# Tuning a nanobody against an archaeal DUF3303 protein

The target is an archaeal DUF3303 domain-containing protein: MVGVMFKKVLLRHGFRRNRRSDELQYITHWDNVGGVYVTLKPKMAIVEIKDRNVIHVFKSAKELDAFIKNLRESSIPFM

The starting binder is a nanobody (VHH): EVQLVESGGGLVQAGGSLRLSCVASGITISDNVMAWYRQPPGNERDWVATIYDDATFYADSVKGRFTVSRDNAKNTLYLQMNSLEPEDTATYYCWDQSNQIWGQGTLVTVSS

Folding the sequences together gives this model.
Amino acid sequence: MVGVMFKKVLLRHGFRRNRRSDELQYITHWDNVGGVYVTLKPKMAIVEIKDRNVIHVFKSAKELDAFIKNLRESSIPFM
Amino acid sequence: EVQLVESGGGLVQAGGSLRLSCVASGITISDNVMAWYRQPPGNERDWVATIYDDATFYADSVKGRFTVSRDNAKNTLYLQMNSLEPEDTATYYCWDQSNQIWGQGTLVTVSS
Repeated sequence: MVGVMFKKVLLRHGFRRNRRSDELQYITHWDNVGGVYVTLKPKMAIVEIKDRNVIHVFKSAKELDAFIKNLRESSIPFM
Repeated sequence: EVQLVESGGGLVQAGGSLRLSCVASGITISDNVMAWYRQPPGNERDWVATIYDDATFYADSVKGRFTVSRDNAKNTLYLQMNSLEPEDTATYYCWDQSNQIWGQGTLVTVSS
């Protein structure tokens, strides 16, 4: 059920399915972060933040959710 | 406190092989997401490979040629690079996701 929990987290945060990808990939864009791409594998989520050129990997939807919350909140501190 | 030190880079002819090492201190690499990145001369840093638990992931450009592994007893991450091409010329960096710490890098130069 790990993939289902990842998908729920991503949809809750406004990610949309990237239907142009051969992978099970979700994408969003936030002004102060840039493009964020998440590829779902059977047991993990692979997060790519284009402007930072790094990959984050999570086996837990709880950790993925916490990472995304922190990324979003630190990115919109003055609204 | 947390340090990553790469070694094993050098000059090698196309078609050759090298094994890079990344010795970690202040963390236990078996508990972390560890990765290799490379920065070709004059270009941005590119992801190469990641290891987490029993899972490994590779950039398309290195699949089948590079293997990431670790030796938990030595707290050391490895990158075995085979069938090297001039396009693999770069400074290679070890990276730890939990602390977002980079090593100093080790230069690999592949000549024709």

Numbering is sequential along each chain, with no antibody scheme. Every structure and binding verdict here comes from computation, not experiment.

The site consists mostly of target strands, centred on N53 to F58, with K59 in the loop that follows. In the starting design, binder Y37 and Q97 hydrogen-bond to the backbone of target I55 and V57, respectively. Binder W47 lies against target I55, and CDR2 covers target K41, M44, I46, V57 and K59.

## 1. Y to R at position 52

Binder Y52, in CDR2, rests against target V57 and K59. Compared with the starting design, the arginine variant is predicted to bind worse, so tyrosine stays. Its placement is too uncertain to read contacts from, though a positive charge beside target K59 is plausibly unwelcome.

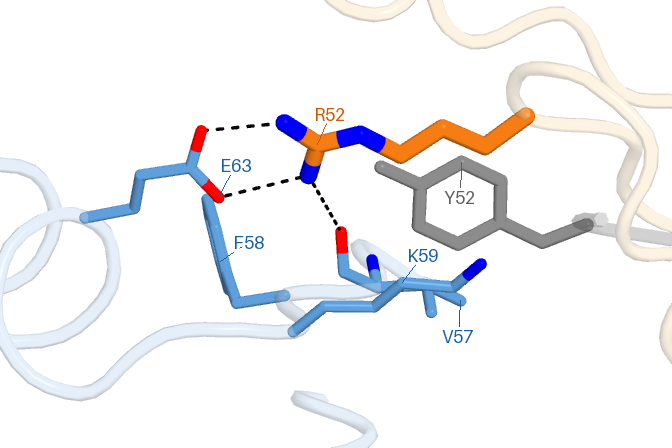
Y to R at position 52 near target V57, F58, K59 and E63, with the old side chain gray, the new one orange and target residues blue. Here and below, any dashes link polar atoms that lie close in one sampled model; the text counts only contacts that most of the models share.

## 2. Y to E at position 52

The same tyrosine over target V57 and K59 now becomes an acid. Modelled engagement with the target likely fades, and the mutation is dropped. Again there is no reliable structure. Since both charges lose, I suspect that giving up nonpolar contact matters more than the sign of the charge.

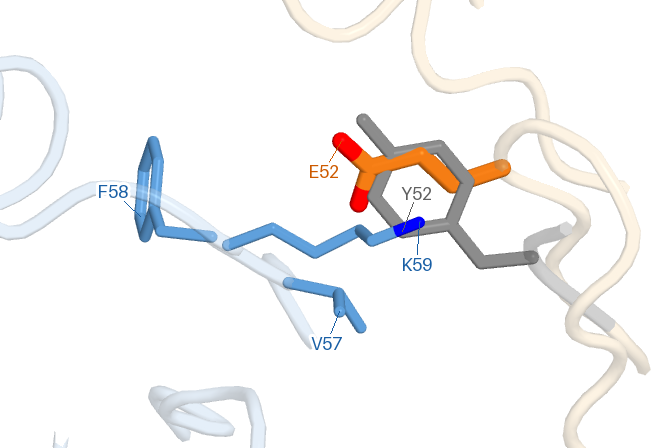
Y to E at position 52, with target V57, F58 and K59.

## 3. D to E at position 31

Binder D31, in CDR1, has no consistent contact with the target. I'd call this mutation neutral for predicted binding, and it is not kept. The longer acid finds no partner either. Elsewhere, binder W102 picks up a contact with target M79, without evident benefit.

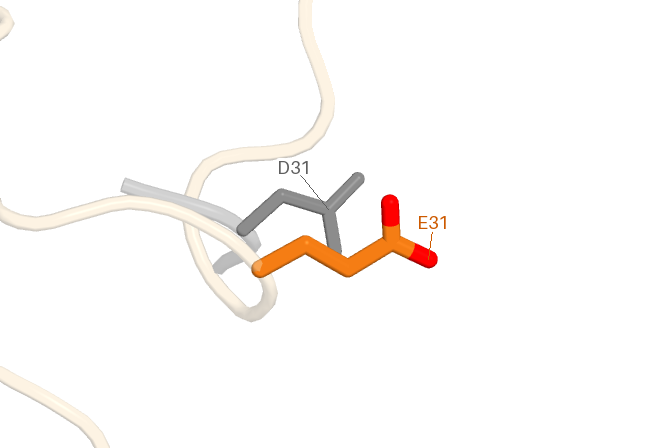
D to E at position 31, with no target residue close enough to draw.

## 4. M to L at position 34

Binder M34, also in CDR1, makes no lasting target contact. Computed binding is essentially unaltered with leucine, so methionine stays. Leucine remains off the interface too, and a conservative hydrophobic swap there probably changes little that the target sees.

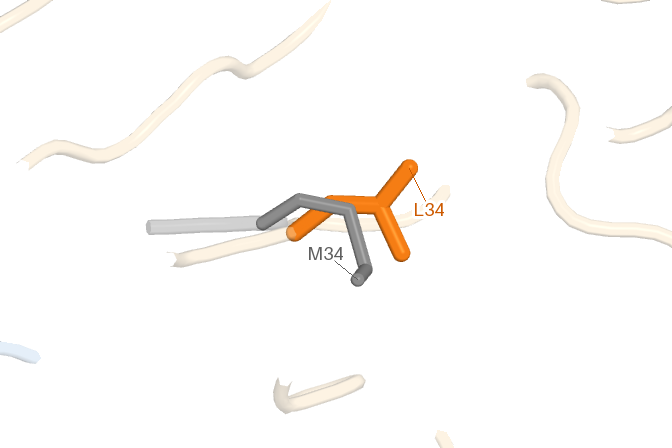
M to L at position 34, with no target residue in drawing range.

## 5. D to F at position 53

Binder D53, in CDR2, forms a salt bridge with target K59. Set against the running best, the phenylalanine variant is predicted to bind worse and is discarded. Its geometry is uncertain, but a neutral ring cannot form that salt bridge, which is the likely cost.

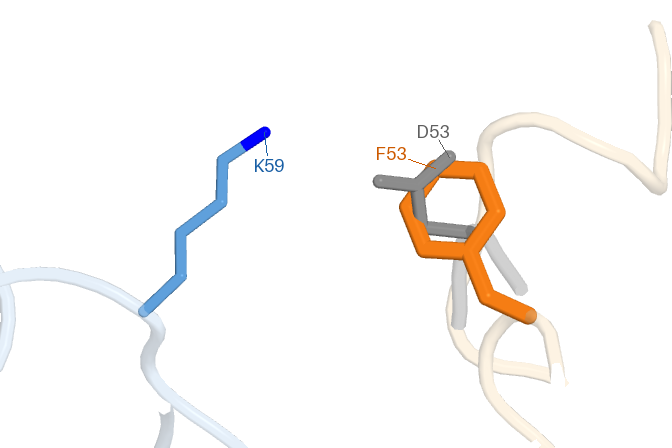
D to F at position 53, with target K59.

## 6. T to V at position 50

Binder T50, in CDR2, only grazes target V57. With valine, modelled engagement likely intensifies, and this becomes the running best.

Binder V50 nestles against both target I55 and V57. Valine is nearly the same size as threonine but has a methyl in place of the hydroxyl, which presumably suits these hydrophobic neighbours. The framework gains contacts too: binder D46 meets target N53, while binder W47 touches target E48 and makes a backbone-to-backbone hydrogen bond with target N53.

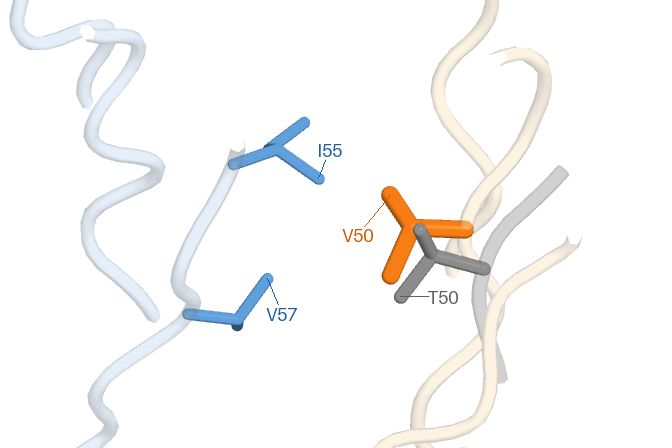
T to V at position 50, with target I55 and V57.

## 7. F to Y at position 57

In the running best, binder F57 of CDR2 sits against target I46 and I55. I'd call tyrosine neutral for predicted binding, and it is not carried forward. It keeps both contacts and adds target K41, so the extra hydroxyl seems tolerated but of little use.

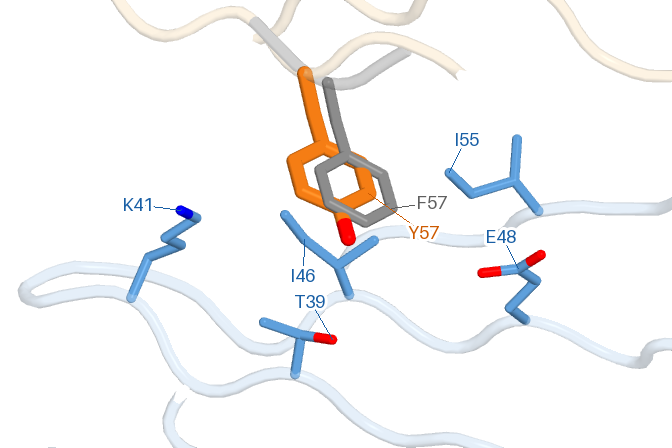
F to Y at position 57, with target T39, K41, I46, E48 and I55.

## 8. F to K at position 57

The ring touching target I46 and I55 now gives way to a flexible, positively charged side chain. Computed binding is tighter, and lysine joins V50 in the running best.

Binder K57 forms a salt bridge with target E23 and still leans on target I46, though it no longer touches target I55. Lysine probably does two jobs here: its hydrocarbon stem preserves some packing while its tip pairs with an acid.

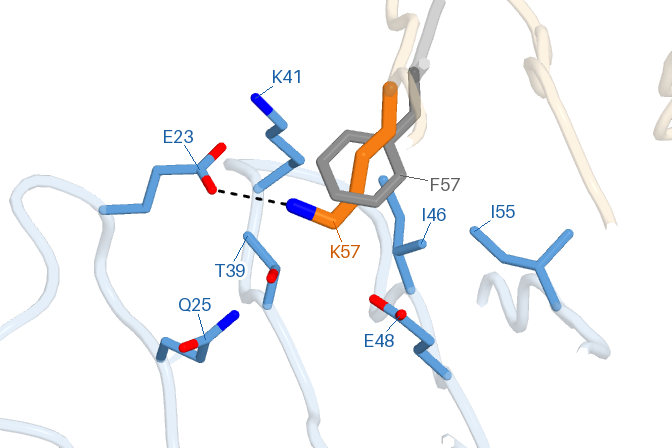
F to K at position 57, with target residues including E23, K41, I46, E48 and I55.

## 9. V to F at position 50

Binder V50 contacts target I55 and V57. Measured only by prediction against the running best, the phenylalanine variant binds far worse, so valine stays. The ring touches both residues and reaches target I46 as well. My inference is that it is too bulky to let the surrounding surfaces fit well, despite the added contact.

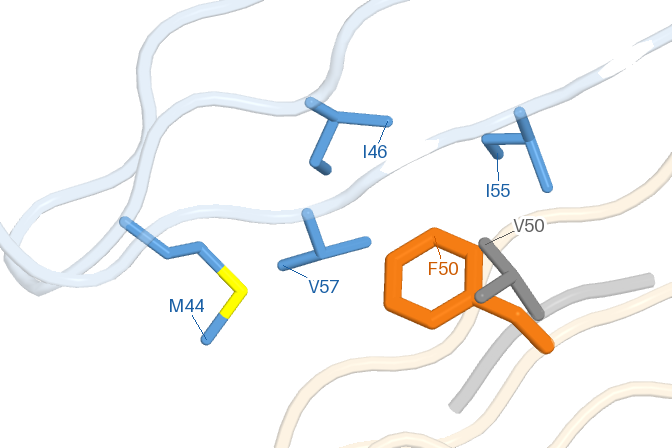
V to F at position 50, with target M44, I46, I55 and V57.

## 10. V to M at position 50

Methionine now replaces the valine lying against target I55 and V57. Modelled engagement likely fades sharply, and the mutation is rejected.

Binder M50 touches target I46, I55 and V57, and binder K57 gains a salt bridge with target E48. Those contacts don't explain the loss. Still, two larger side chains both fare badly, which suggests a size limit.

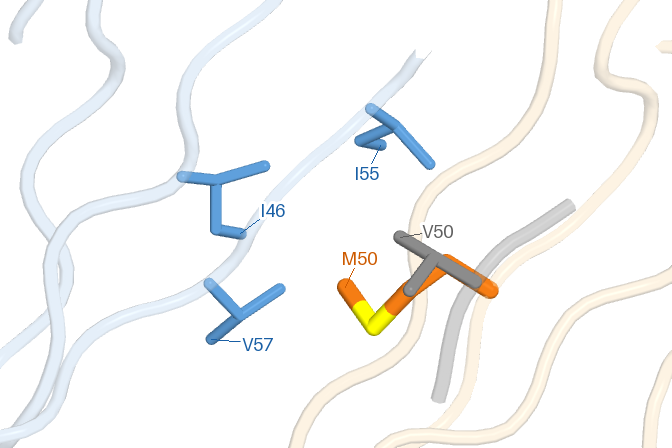
V to M at position 50, with target I46, I55 and V57.

## 11. Y to M at position 52

In the running best, binder Y52 lies across target M44, V57 and K59. I'd call methionine a winner for predicted binding, and it is carried forward with V50 and K57.

Binder M52 keeps target M44 and K59 but gives up V57, so the gain isn't obvious from the contacts. A slimmer, flexible side chain may settle more easily than the ring while staying nonpolar. That fits the arginine and glutamate losses, although those come from the starting background.

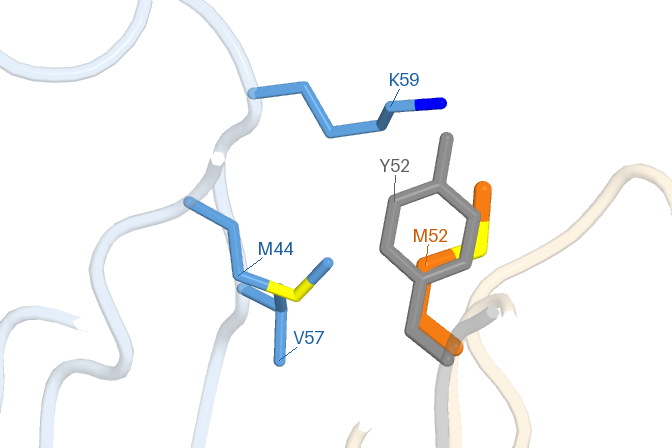
Y to M at position 52, with target M44, V57 and K59.

## 12. V to Y at position 33

Binder V33, in CDR1, presses against target V57. Computed binding is much weaker with tyrosine, so valine remains. No dependable arrangement emerges for this variant. A large ring may simply not fit where the small branched side chain sits.

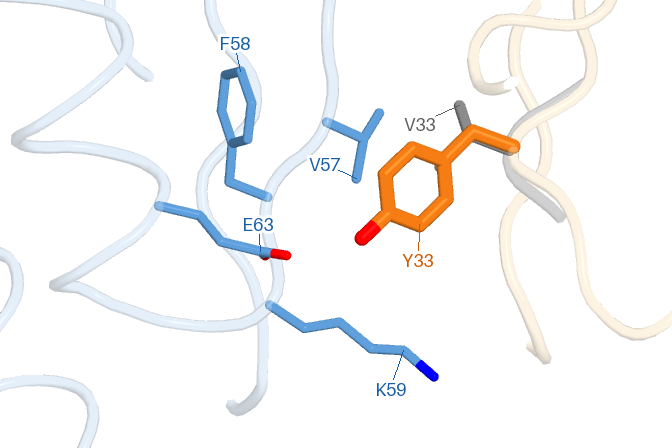
V to Y at position 33, with target V57, F58, K59 and E63.

## 13. K to F at position 57

Binder K57 pairs with target E23 and touches target I46. This mutation restores the original ring, now alongside binder M52. Compared with the running best, its predicted binding is worse, and lysine stays.

The ring contacts target K41, M44 and I46, but the salt bridge is gone, and binder V50 loses touch with target V57. Lysine beats phenylalanine in both backgrounds, which supports a role for the charge pair.

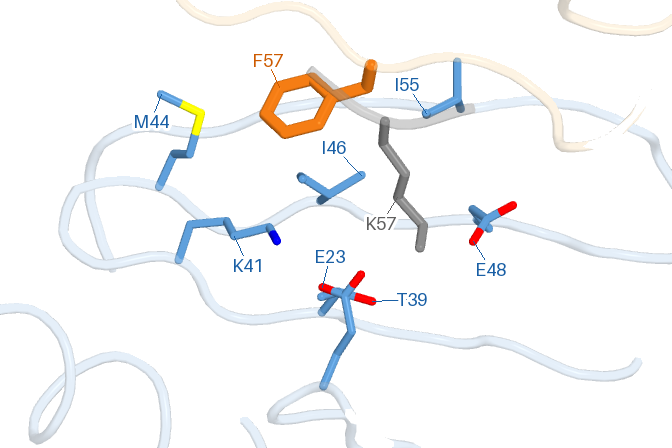
K to F at position 57, with target residues including E23, K41, M44 and I46.

## 14. V to L at position 33

Binder V33, resting on target V57, grows by one carbon and changes its branching. Modelled engagement likely falls steeply, and leucine is not kept. The structure is too uncertain to interpret, but together with tyrosine, the result suggests very little spare room here.

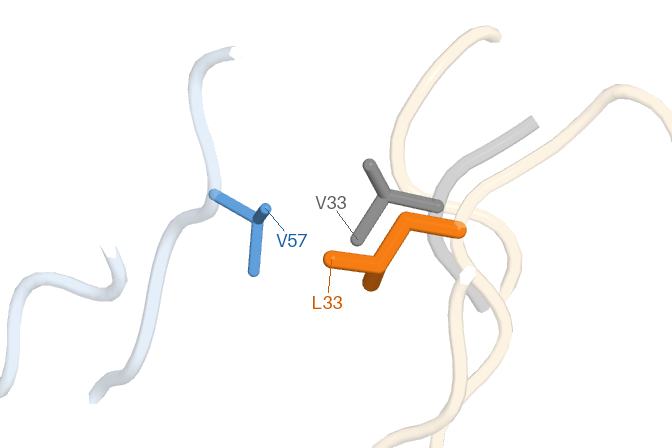
V to L at position 33, with target V57.

## 15. S to D at position 98

Binder S98, in CDR3, has no stable target contact. I'd call aspartate a loser for predicted binding, so serine stays. Aspartate makes no stable contact either, leaving the result unexplained. An indirect effect on the loop carrying binder Q97 is possible, but only a guess.

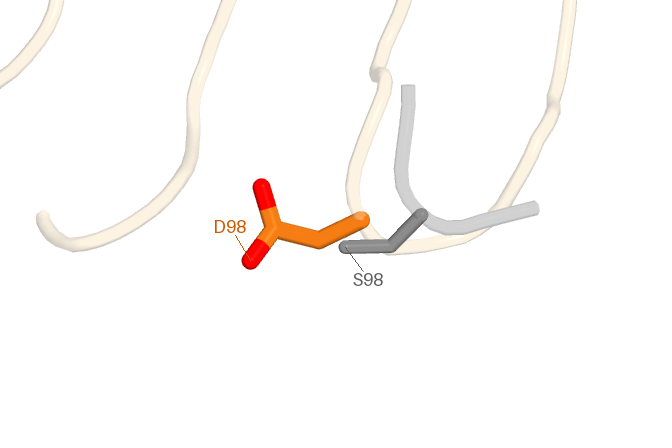
S to D at position 98, with no target residue near enough to show.

## 16. A to D at position 55

Binder A55, in CDR2, tucks against target M44. Computed binding is far weaker with aspartate, and the running best is unchanged.

Binder D55 touches target K41, P42 and M44, without forming a salt bridge to that lysine. Meanwhile, binder E44 loses its hydrogen bond to target N53, binder V50 its contact with target V57, and binder D53 its salt bridge to target K59. A larger, charged group against methionine may shift the whole nanobody.

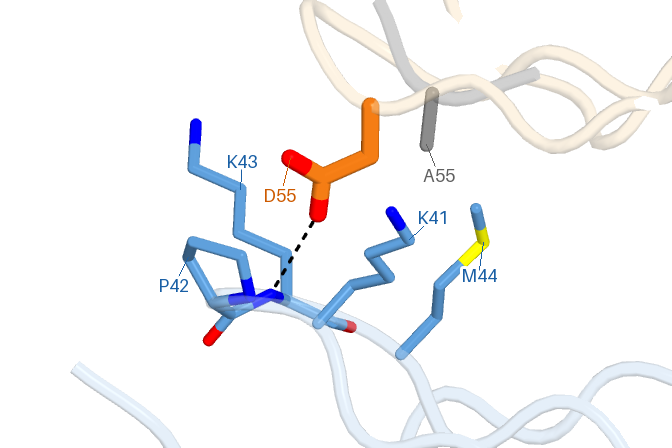
A to D at position 55, with target K41, P42, K43 and M44.

## The final design and what this target wants

The best design overall comes from trial 11 and is predicted to bind far better than the start, with a confidently modelled interface. It carries T to V at position 50, Y to M at position 52 and F to K at position 57.

Final sequence: EVQLVESGGGLVQAGGSLRLSCVASGITISDNVMAWYRQPPGNERDWVAVIMDDATKYADSVKGRFTVSRDNAKNTLYLQMNSLEPEDTATYYCWDQSNQIWGQGTLVTVSS

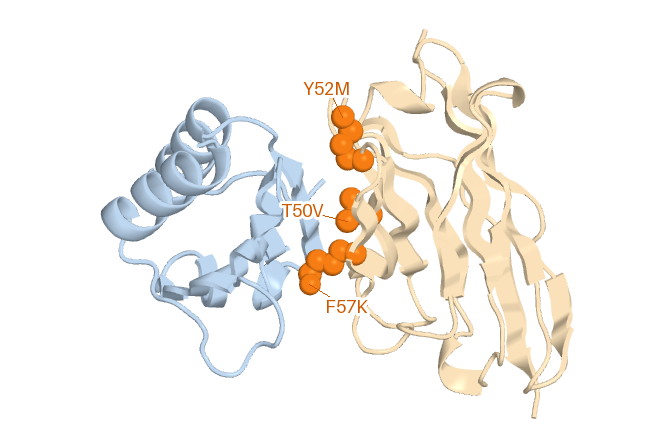
The whole final complex, with the target pale blue, the binder pale orange and the side chains that differ from the start as orange spheres.

The predictions favor compact hydrophobic residues over the target's central strand: binder V33 on target V57, and binder V50 on target I55 and V57. Beside target M44, they favor flexible, nonpolar methionine at binder position 52 and small alanine at 55. Around this patch they favor matched charges, with binder D53 facing target K59 and binder K57 reaching target E23.

Binder Y37, W47 and Q97 hydrogen-bond to the target's backbone in the model and look worth preserving, though no trial tests them. Conservative swaps at binder positions 31 and 34 bring no predicted gain.

The predictions argue most strongly against extra bulk at binder positions 33 and 50, and against aspartate at 55. They also disfavor either charge at 52, aspartate at 98, and trading either salt bridge for a phenylalanine. Touching more target residues is no guarantee of improvement here, where size and chemical fit appear to matter more.